How Side Chains Shape a Minibinder's Fit to a DUF5666 Domain Protein

The target was a DUF5666 domain-containing protein from a Deltaproteobacteria bacterium, and the binder was a minibinder of 69 residues. The structures described here were modeled, and each verdict on binding is a prediction drawn from a score of the modeled interface, not a laboratory measurement.

Target sequence: MSRALPLILALFCLACAPRARVQGVLLSDDQGRLELVEPEGKSTRVHLTPTSAALTALEECTVAVTGPKLGRGVWARDWEVLTAADGSAPFVGRLELRGSNILLHDRQTGSMLMLSPESAAPLAPFNGDIILVIGFVEGPNLIRVMGWRVLEDLP

Starting binder sequence: MKTYIVLEIEDENGAQLPFDLDSEKDRERAEIAKKALEKYGIKYEEEVREIKDAKEFKKIKNGWGYYKR

The predicted pose of the binder on its target:
């Protein structure tokens, strides 16, 4: 009985915790625990949930996470990449190979972007995965890929 | 410690593509990658490499260009 009461209170506290959006540079410690470091030096511990596994690949990027916040911790239910690790604008979404076209379904804007085929050739094996891309805009919805990270390896 | 098939793309940024040698899915992905690179005339070297450090693995998964390795 005594152990059931603390577990019940913890679940109740998390369910009542206000939803917050916390942003900063995402860093990990030597044990793999994640934190967001804000410009003024304040840090927030980031707890992963089933919808935020991609955060483990976003080290050194500037990200925003959204979810219940309790004290100096946030349970990340959603995430958004604001800036790539090199400071450039990111393009983030699910990769789709459609015929000879290589498409990125931008999860942050909802747009479908075409990746220039030669520059995106190394991404061919990651069909269906969520990736972060940096590169040049060469035309309406056309990106020349200059770099990438594979964020989620989805079935 | 895991063993990977690594495709090392020959460019000035040295992009590397790791594929888990023990995964049938990843072995298929390595073949897909090689075919795509060859289609566009992109030179690469293939090697088998043991990787111990998770930080090294993350650097290997990042692509070419100015992106931090």
């Amino acid at each position: 009985m005594s152990r059931a009461l603390p577990l019940i209170l913890a679940l109740f506290c998390l369910a009542c915790a206000p939803r917050a959006r916390v942003q900063g540079v995402l860093l990990s410690d030597d044990q793999g625990r994640l934190e967001l470091v804000e410009p003024e030096g304040k840090s927030t511990r980031v707890h992963l949930t089933p919808t935020s596994a991609a955060l483990t690949a976003l080290e050194e990027c500037t990200v925003a996470v959204t979810g219940p916040k309790l004290g100096r911790g946030v349970w990340a239910r959603d995430w958004e990449v604001l800036t790539a690790a090199d400071g450039s604008a990111p393009f983030v979404g699910r990769l789709e190979l459609r015929g000879s076209n290589i498409l990125l379904h931008d999860r942050q804007t909802g747009s479908m972007l075409m990746l220039s085929p030669e520059s995106a050739a190394p991404l061919a094996p990651f069909n269906g995965d969520i990736i972060l891309v940096i590169g040049f805009v060469e035309g309406p919805n056309l990106i020349r890929v200059m770099g990438w990270r594979v964020l989620e390896d989805l079935p | 410690m895991k063993t990977y098939i690594v495709l090392e793309i020959e460019d000035e940024n040295g992009a590397q593509l790791p594929f888990d040698l023990d995964s049938e899915k990843d072995r298929e992905r390595a073949e897909i990658a090689k075919k795509a690179l060859e289609k566009y005339g992109i030179k690469y070297e293939e090697e088998v490499r043991e990787i111990k450090d998770a930080k090294e693995f993350k650097k290997i998964k990042n692509g070419w260009g100015y992106y931090k390795r």

The site on the target combined a helical stretch, including P117, E118, S119, A121, P122 and A124, with strands contributing C61, L132, I134 and the run from R144 to R149. Loop residues such as S100, P125 and F126 completed it. Much of this surface was nonpolar, but acidic D129 and D153 lay near one edge and basic R144 and R149 elsewhere.

In the starting model, the binder's first helix lay along the target's helical stretch. Its I32 packed on A124 and P125, A33 on P125, A36 on A121, L37 on P122, and Y40 on P117, E118 and A121. The binder's R29 packed on P125, hydrogen-bonded to that residue's backbone and formed salt bridges with D129 and D153. Nearby, I9 packed on P122, L17 on P122 and W148, and F19 on P125 and F126. At the binder's other end, K58 paired with E59 of the target, while N62, G63, Y66 and Y67 met the strands.

The first design carried two mutations, F to N at position 19 and R to Y at position 29. When introduced into this binder, the pair was predicted to impair binding to the target. The parent's F19 had packed on P125 and F126, and its R29 had reached P125, D129 and D153. The model did not place either new side chain reliably, so their contacts cannot be described. One plausible reason for the loss is that asparagine is a poor substitute for an aromatic ring on a nonpolar patch, though the two mutations were not separated. The parent was kept.

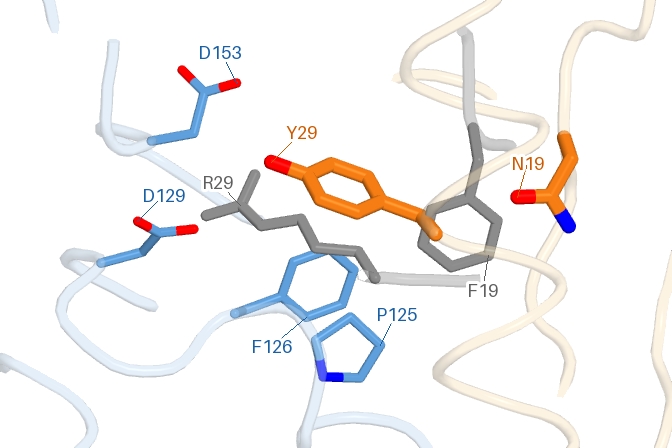
F to N at position 19 and R to Y at position 29, with the old side chains in gray, the new ones in orange, and target residues P125, F126, D129 and D153 in blue. The close-ups each come from a single predicted structure, whose polar contacts are dashed; the text goes by what most predictions agree on, which may be fewer bonds.

The second design combined R to A at position 29 with K to F at position 68. Applied to this binder, the two together were predicted to be detrimental to binding the target. Alanine has neither the charge nor the length to replace what R29 had offered D129 and D153, which may account for some of the loss. K68, in a loop near the binder's end, had made no lasting contact with the target, and the position of F68 was uncertain. The parent again stood.

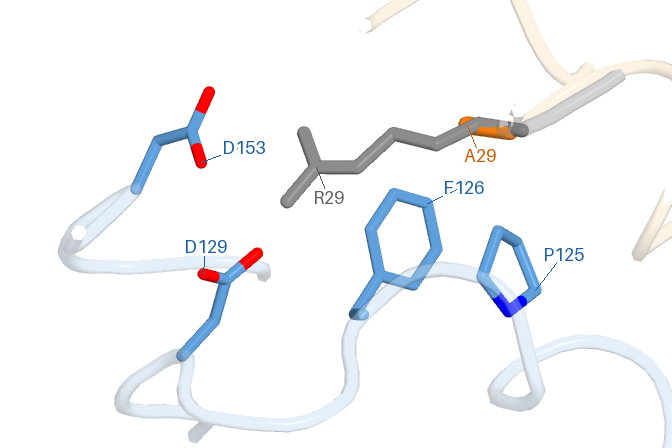
R to A at position 29, with the variant laid onto the earlier design's pose and target residues P125, F126, D129 and D153 shown.

The third design changed only position 29, from R to K. One would expect this variant, compared with the parent, to bind the target far more tightly. The new K29 still packed on P125, but the hydrogen bond to the P125 backbone and the salt bridges with D129 and D153 were absent from the model. Elsewhere, the binder's L17 gained packing on F126. Lysine keeps the positive charge beside two acidic residues, yet the contacts alone do not explain so large a gain. This design became the parent.

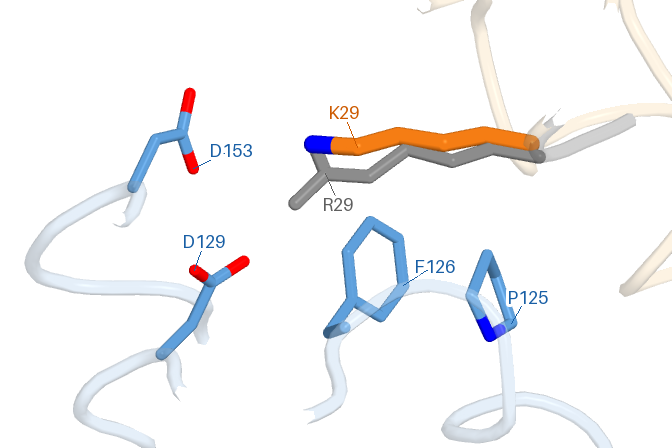
R to K at position 29, with target residues P125, F126, D129 and D153.

The fourth design paired K to N at position 58 with G to H at position 65. Binding to the target was what was examined for this variant, and the predicted result was a gain over the parent. K58, in the second helix, had packed on T56, and N58 made no lasting contact. G65, in the following loop, had touched the target only lightly; H65 packed on W148 and shared a backbone-to-backbone hydrogen bond with it. The binder also shifted, bringing its W64 onto L132 and I134. A histidine ring offers a surface for tryptophan that glycine lacks, a likely contributor, although the mutations were tested only together. This design became the parent.

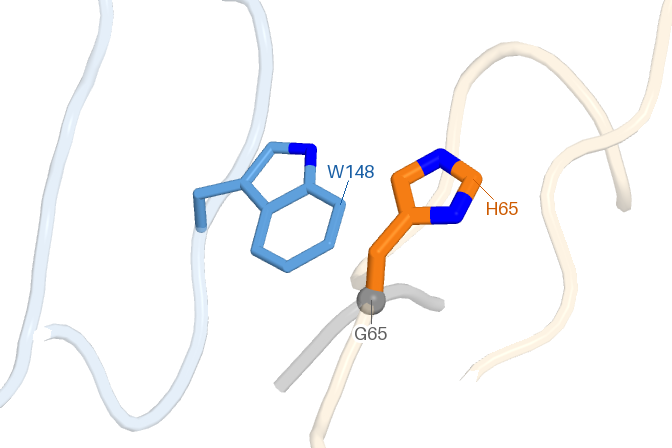
G to H at position 65, with target residue W148.

Next came Y to N at position 67. This variant should bind the target less tightly than the parent, according to the prediction. In the parent, Y67 sat in the binder's last loop, packed on S119, V145 and M146, and hydrogen-bonded to the S119 backbone, while its own backbone bonded to that of M146. N67 kept only a slight touch on M146. Asparagine is smaller and has no aromatic ring, so it probably could not fill the same space. Packing gained by I9, A15 and L17 did not compensate, and the parent was retained.

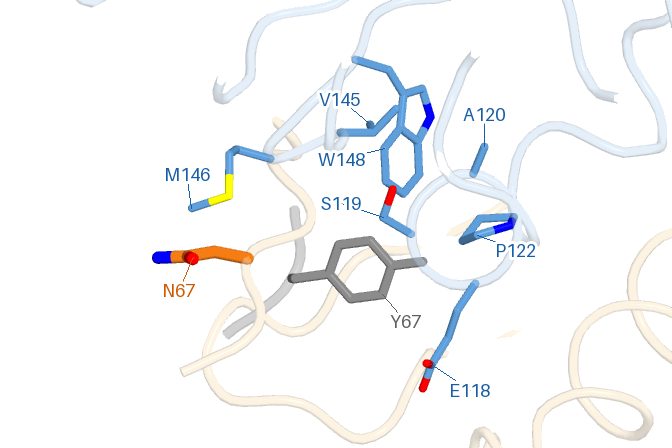
Y to N at position 67, with target residues E118, S119, A120, P122, V145, M146 and W148.

The following design returned position 29 from K to R. The mutation was predicted to be unfavorable for binding. R29 regained the hydrogen bond to the P125 backbone and the salt bridges with D129 and D153, and K25 of the binder added its own salt bridge with D153. At the same time, Y40 lost its hydrogen bond to the S100 backbone, N62 its backbone hydrogen bond to R149, and Y67 its packing on S119. Those losses may have outweighed the local gains, but the contacts do not settle the matter. K29 stayed in the parent.

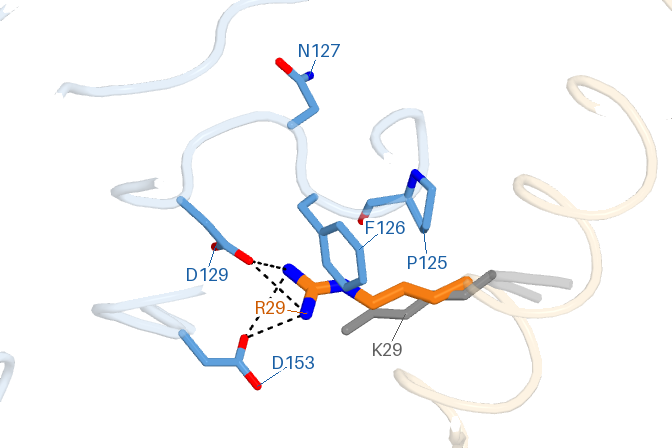
K to R at position 29, with target residues P125, F126, N127, D129 and D153.

The same position was then changed from K to Y. When introduced into this binder, the mutation was predicted to impair binding to the target severely. K29 had packed on P125; the model gave no trustworthy placement for Y29. Tyrosine brings a bulky ring and removes the positive charge near D129 and D153, which may be why it suited this spot poorly. The parent was unchanged.

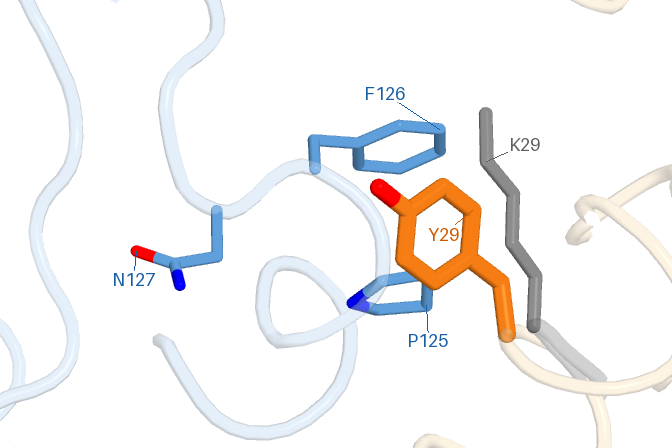
K to Y at position 29, with target residues P125, F126 and N127.

Another design changed Q to E at position 16, in the loop just before L17. Applied to this binder, the mutation was predicted to be beneficial for binding the target. Neither Q16 nor E16 made a lasting contact with the target, and no other contacts changed. The gain therefore has no explanation in the modeled interface. This design became the parent.

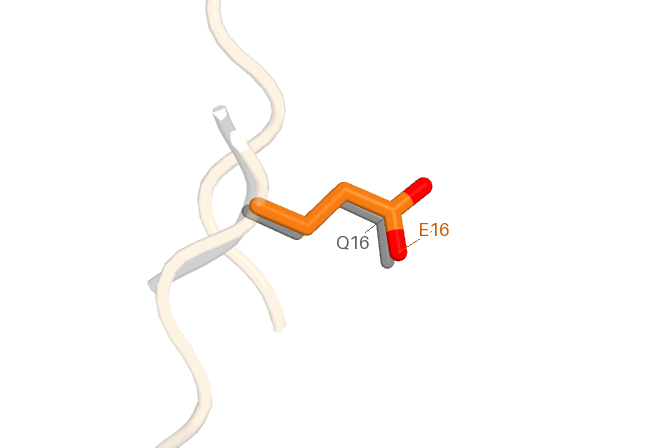
Q to E at position 16, where no target residue is close enough to be drawn.

The next design carried V to A at position 6, in the first strand, and P to A at position 18, in the second. One would expect this variant, compared with the parent, to bind the target more tightly. None of the side chains involved, old or new, contacted the target. The changes appeared elsewhere: I9 packed on P122, and N13 packed on E118 and hydrogen-bonded to R144, while F19 lost its packing on P125. The new N13 contacts may have helped, but the share due to each mutation is unknown. This design became the parent.

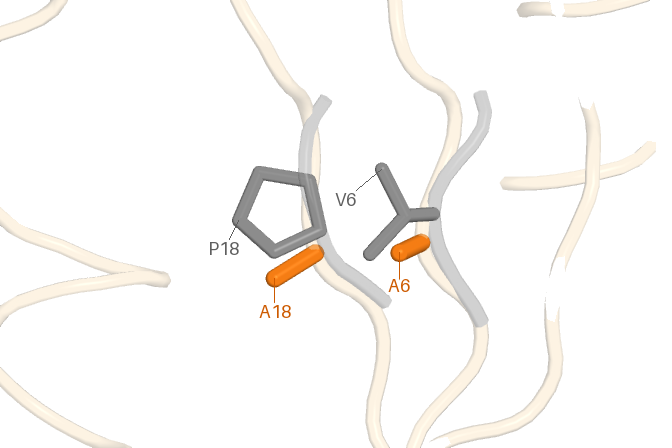
V to A at position 6 and P to A at position 18, where no target residue is close enough to be drawn.

I to F at position 32 was then combined with R to H at position 69. Binding to the target was what was examined for this variant, and the predicted result was a large loss relative to the parent. I32, on the first helix, had packed on both A124 and P125; F32 kept only P125. R69 had barely met M146, and H69 made no lasting contact. N13 also lost E118 and R144. The larger phenylalanine may have fitted poorly against this part of the helix, though R69H was present too. The parent was kept.

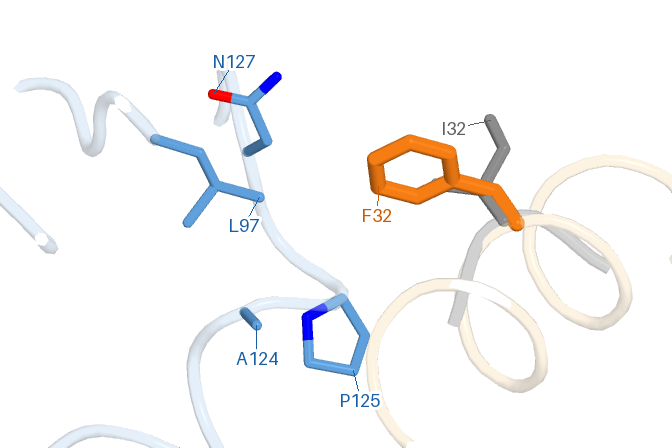
I to F at position 32, with the old binder laid onto the new pose and target residues L97, A124, P125 and N127 shown.

A further design joined K to Y at position 39 with Y to V at position 67. This variant should bind the target far less tightly than the parent, by the model's estimate. Position 39 made only a faint contact with S100 before and after. Y67 had packed on S119, V145, M146, G147 and W148 and hydrogen-bonded to the S119 backbone. V67 packed on M146 alone, though the backbone hydrogen bond to M146 survived. Valine has neither the ring nor the hydroxyl of tyrosine, a probable part of the loss. The parent remained in place.

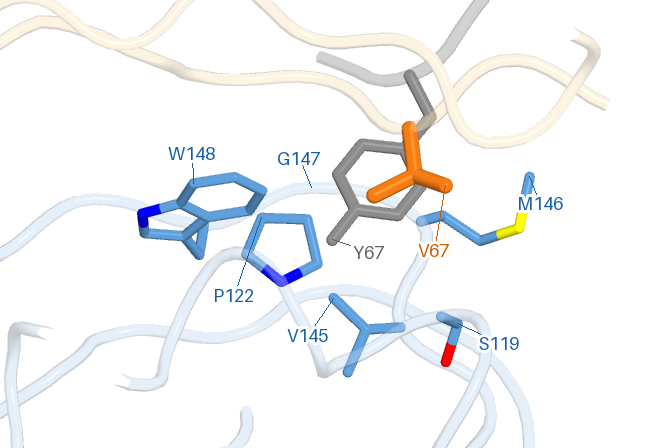
Y to V at position 67, with target residues S119, P122, V145, M146, G147 and W148.

The next mutation was A to F at position 33. It was predicted to be strongly unfavorable for binding. A33 lay on the first helix and packed on P125, and the model could not place F33 with any assurance. A likely reason is size: a small side chain suited the close approach between helix and target, where a large ring may not have fitted. The parent did not change.

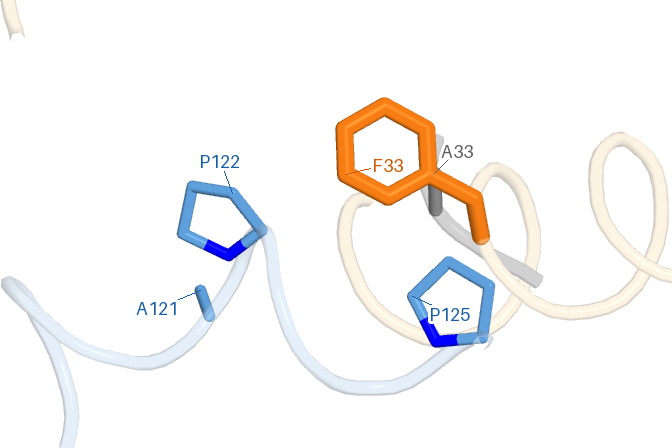
A to F at position 33, with target residues A121, P122 and P125.

I to V at position 32 was tested by itself. When introduced into this binder, the mutation was predicted to have almost no effect on binding to the target. V32 packed on A124 and P125 just as I32 had, while F19 regained P125 and L37 added A121. The two side chains are both branched and nonpolar and differ little in size, which fits the near-equal result. With no clear gain, the parent kept I32.

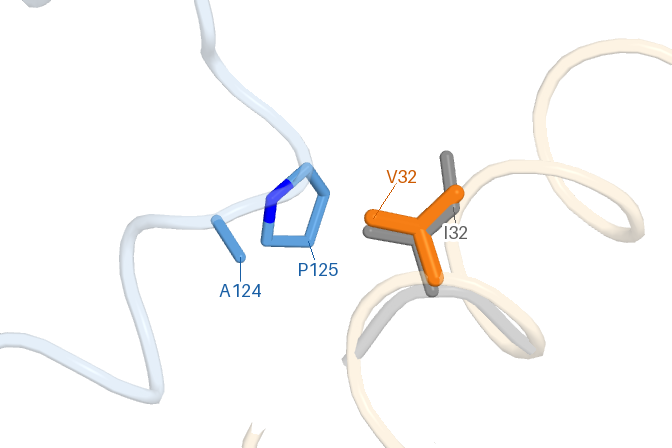
I to V at position 32, with target residues A124 and P125.

The same I to V change at position 32 was next joined by L to Y at position 17. Applied to this binder, the pair was predicted to be highly detrimental to binding the target. Y17 packed on P122, P125, F126 and W148 and hydrogen-bonded to the P122 backbone, a broader set of contacts than L17 had made. But N13 lost E118 and R144, and A36 lost A121. Since I32V alone had been nearly neutral, the loss points to Y17, or to its combination with V32. The bulkier ring may have disturbed its neighbors. The parent was retained.

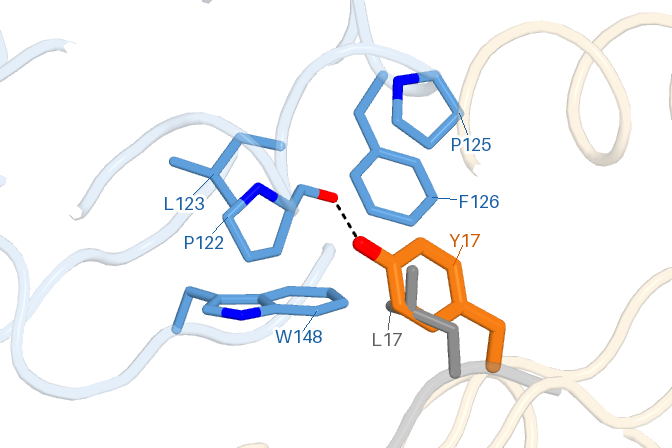
L to Y at position 17, with target residues P122, L123, P125, F126 and W148.

Another design placed M at position 17 instead of L, together with A to R at position 33. One would expect this variant, compared with the parent, to bind the target far more weakly. M17 gave up P122 and W148 for F126, while R33 packed on P122 and P125. I9 lost P122, and N13 again lost E118 and R144. A long, charged arginine in place of a small alanine may have contributed, but the design does not show how the loss was divided. The parent stood.

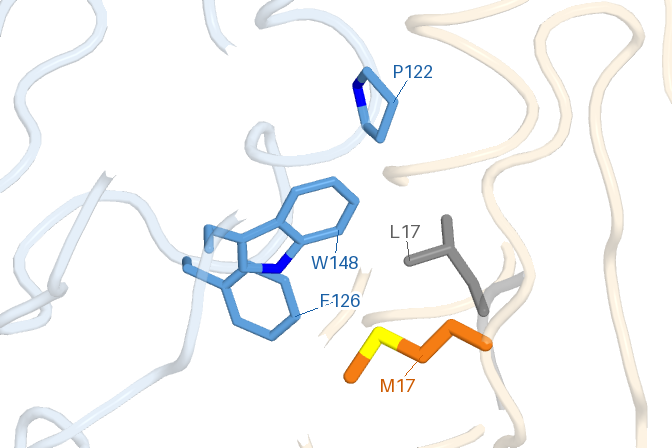
L to M at position 17, with target residues P122, F126 and W148.

L to F at position 17 was then tried alone. Binding to the target was what was examined for this variant, and the predicted result was a large loss relative to the parent. F17 packed on P122 and W148, just as L17 had, so the local contacts do not reveal the problem. The contacts of N13 with E118 and R144 and of A36 with A121 were lost, as they had been with Y17. An aromatic ring's size and shape may have been the cause. The parent was kept.

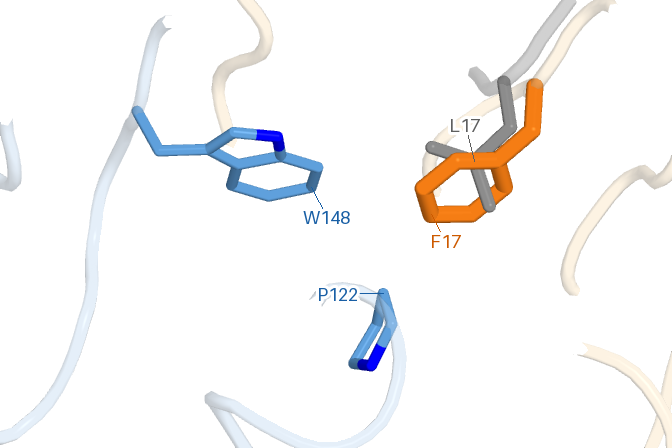
L to F at position 17, with target residues P122 and W148.

The next design changed I to K at position 9 and L to K at position 37. This variant should bind the target far less tightly than the parent, the prediction indicated. Both I9 and L37 had packed on P122. K9 instead hydrogen-bonded to the E118 backbone, and K37 made no lasting contact. N13 also lost E118 and R144. Charged side chains are poor replacements for nonpolar ones against proline, which probably explains part of the loss, though the two were not tested apart. The parent was not replaced.

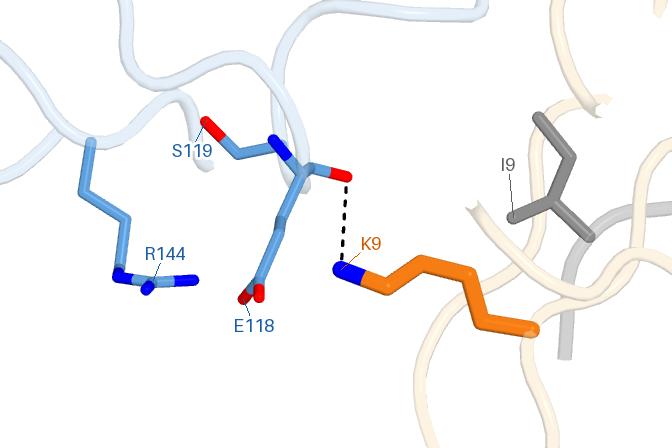
I to K at position 9, with the old binder laid onto the new pose and target residues E118, S119 and R144 shown.

The best design overall was therefore the one that gained V6A and P18A, on top of R29K, K58N, G65H and Q16E. It was predicted to bind far better than the starting binder, and its modeled interface was a confident one.

Final binder sequence: MKTYIALEIEDENGAELAFDLDSEKDREKAEIAKKALEKYGIKYEEEVREIKDAKEFNKIKNGWHYYKR

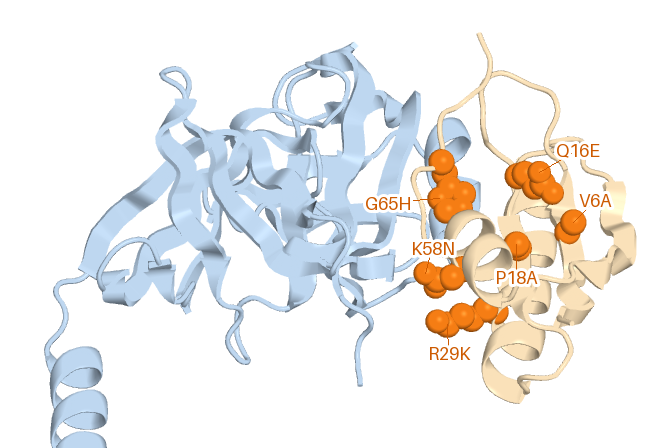
The whole final complex, with the target in pale blue, the binder in pale orange, and the side chains that differ from the start as orange spheres.

Taken together, the predictions favor a binder that lays a snug, mostly nonpolar helix against the target's P117 to P125 stretch. Position 32 wants a branched nonpolar side chain, with isoleucine and valine nearly interchangeable; phenylalanine there fared badly, but only alongside R69H. Position 33 wants to stay small: phenylalanine alone was costly, and arginine was part of another poor design. Position 17 favors leucine over phenylalanine, even when the visible contacts look the same. Tyrosine also looks unsuitable, while methionine was tested only with A33R. Positions 9 and 37 appear to need nonpolar side chains facing P122, although their lysines were tested only as a pair.

At position 29, near D129 and D153, lysine was favored over arginine in both directions of the exchange, and over tyrosine. Alanine did poorly in company with K68F. Positive charge may help there, but arginine's additional contacts did not make it better, a caution against judging a mutation by its contacts alone. Position 67 favors tyrosine, which reaches S119 and the strand from V145 to W148; asparagine was worse, and valine was worse in a paired design. Histidine at position 65, packed on W148, belonged to a favorable pair. The gains involving positions 6, 16 and 18, which do not touch the target, are worth keeping, but their cause remains open. What the predictions most advise avoiding is bulk where the helix lies close, charge in place of nonpolar packing on P122, and the loss of the tyrosine at position 67.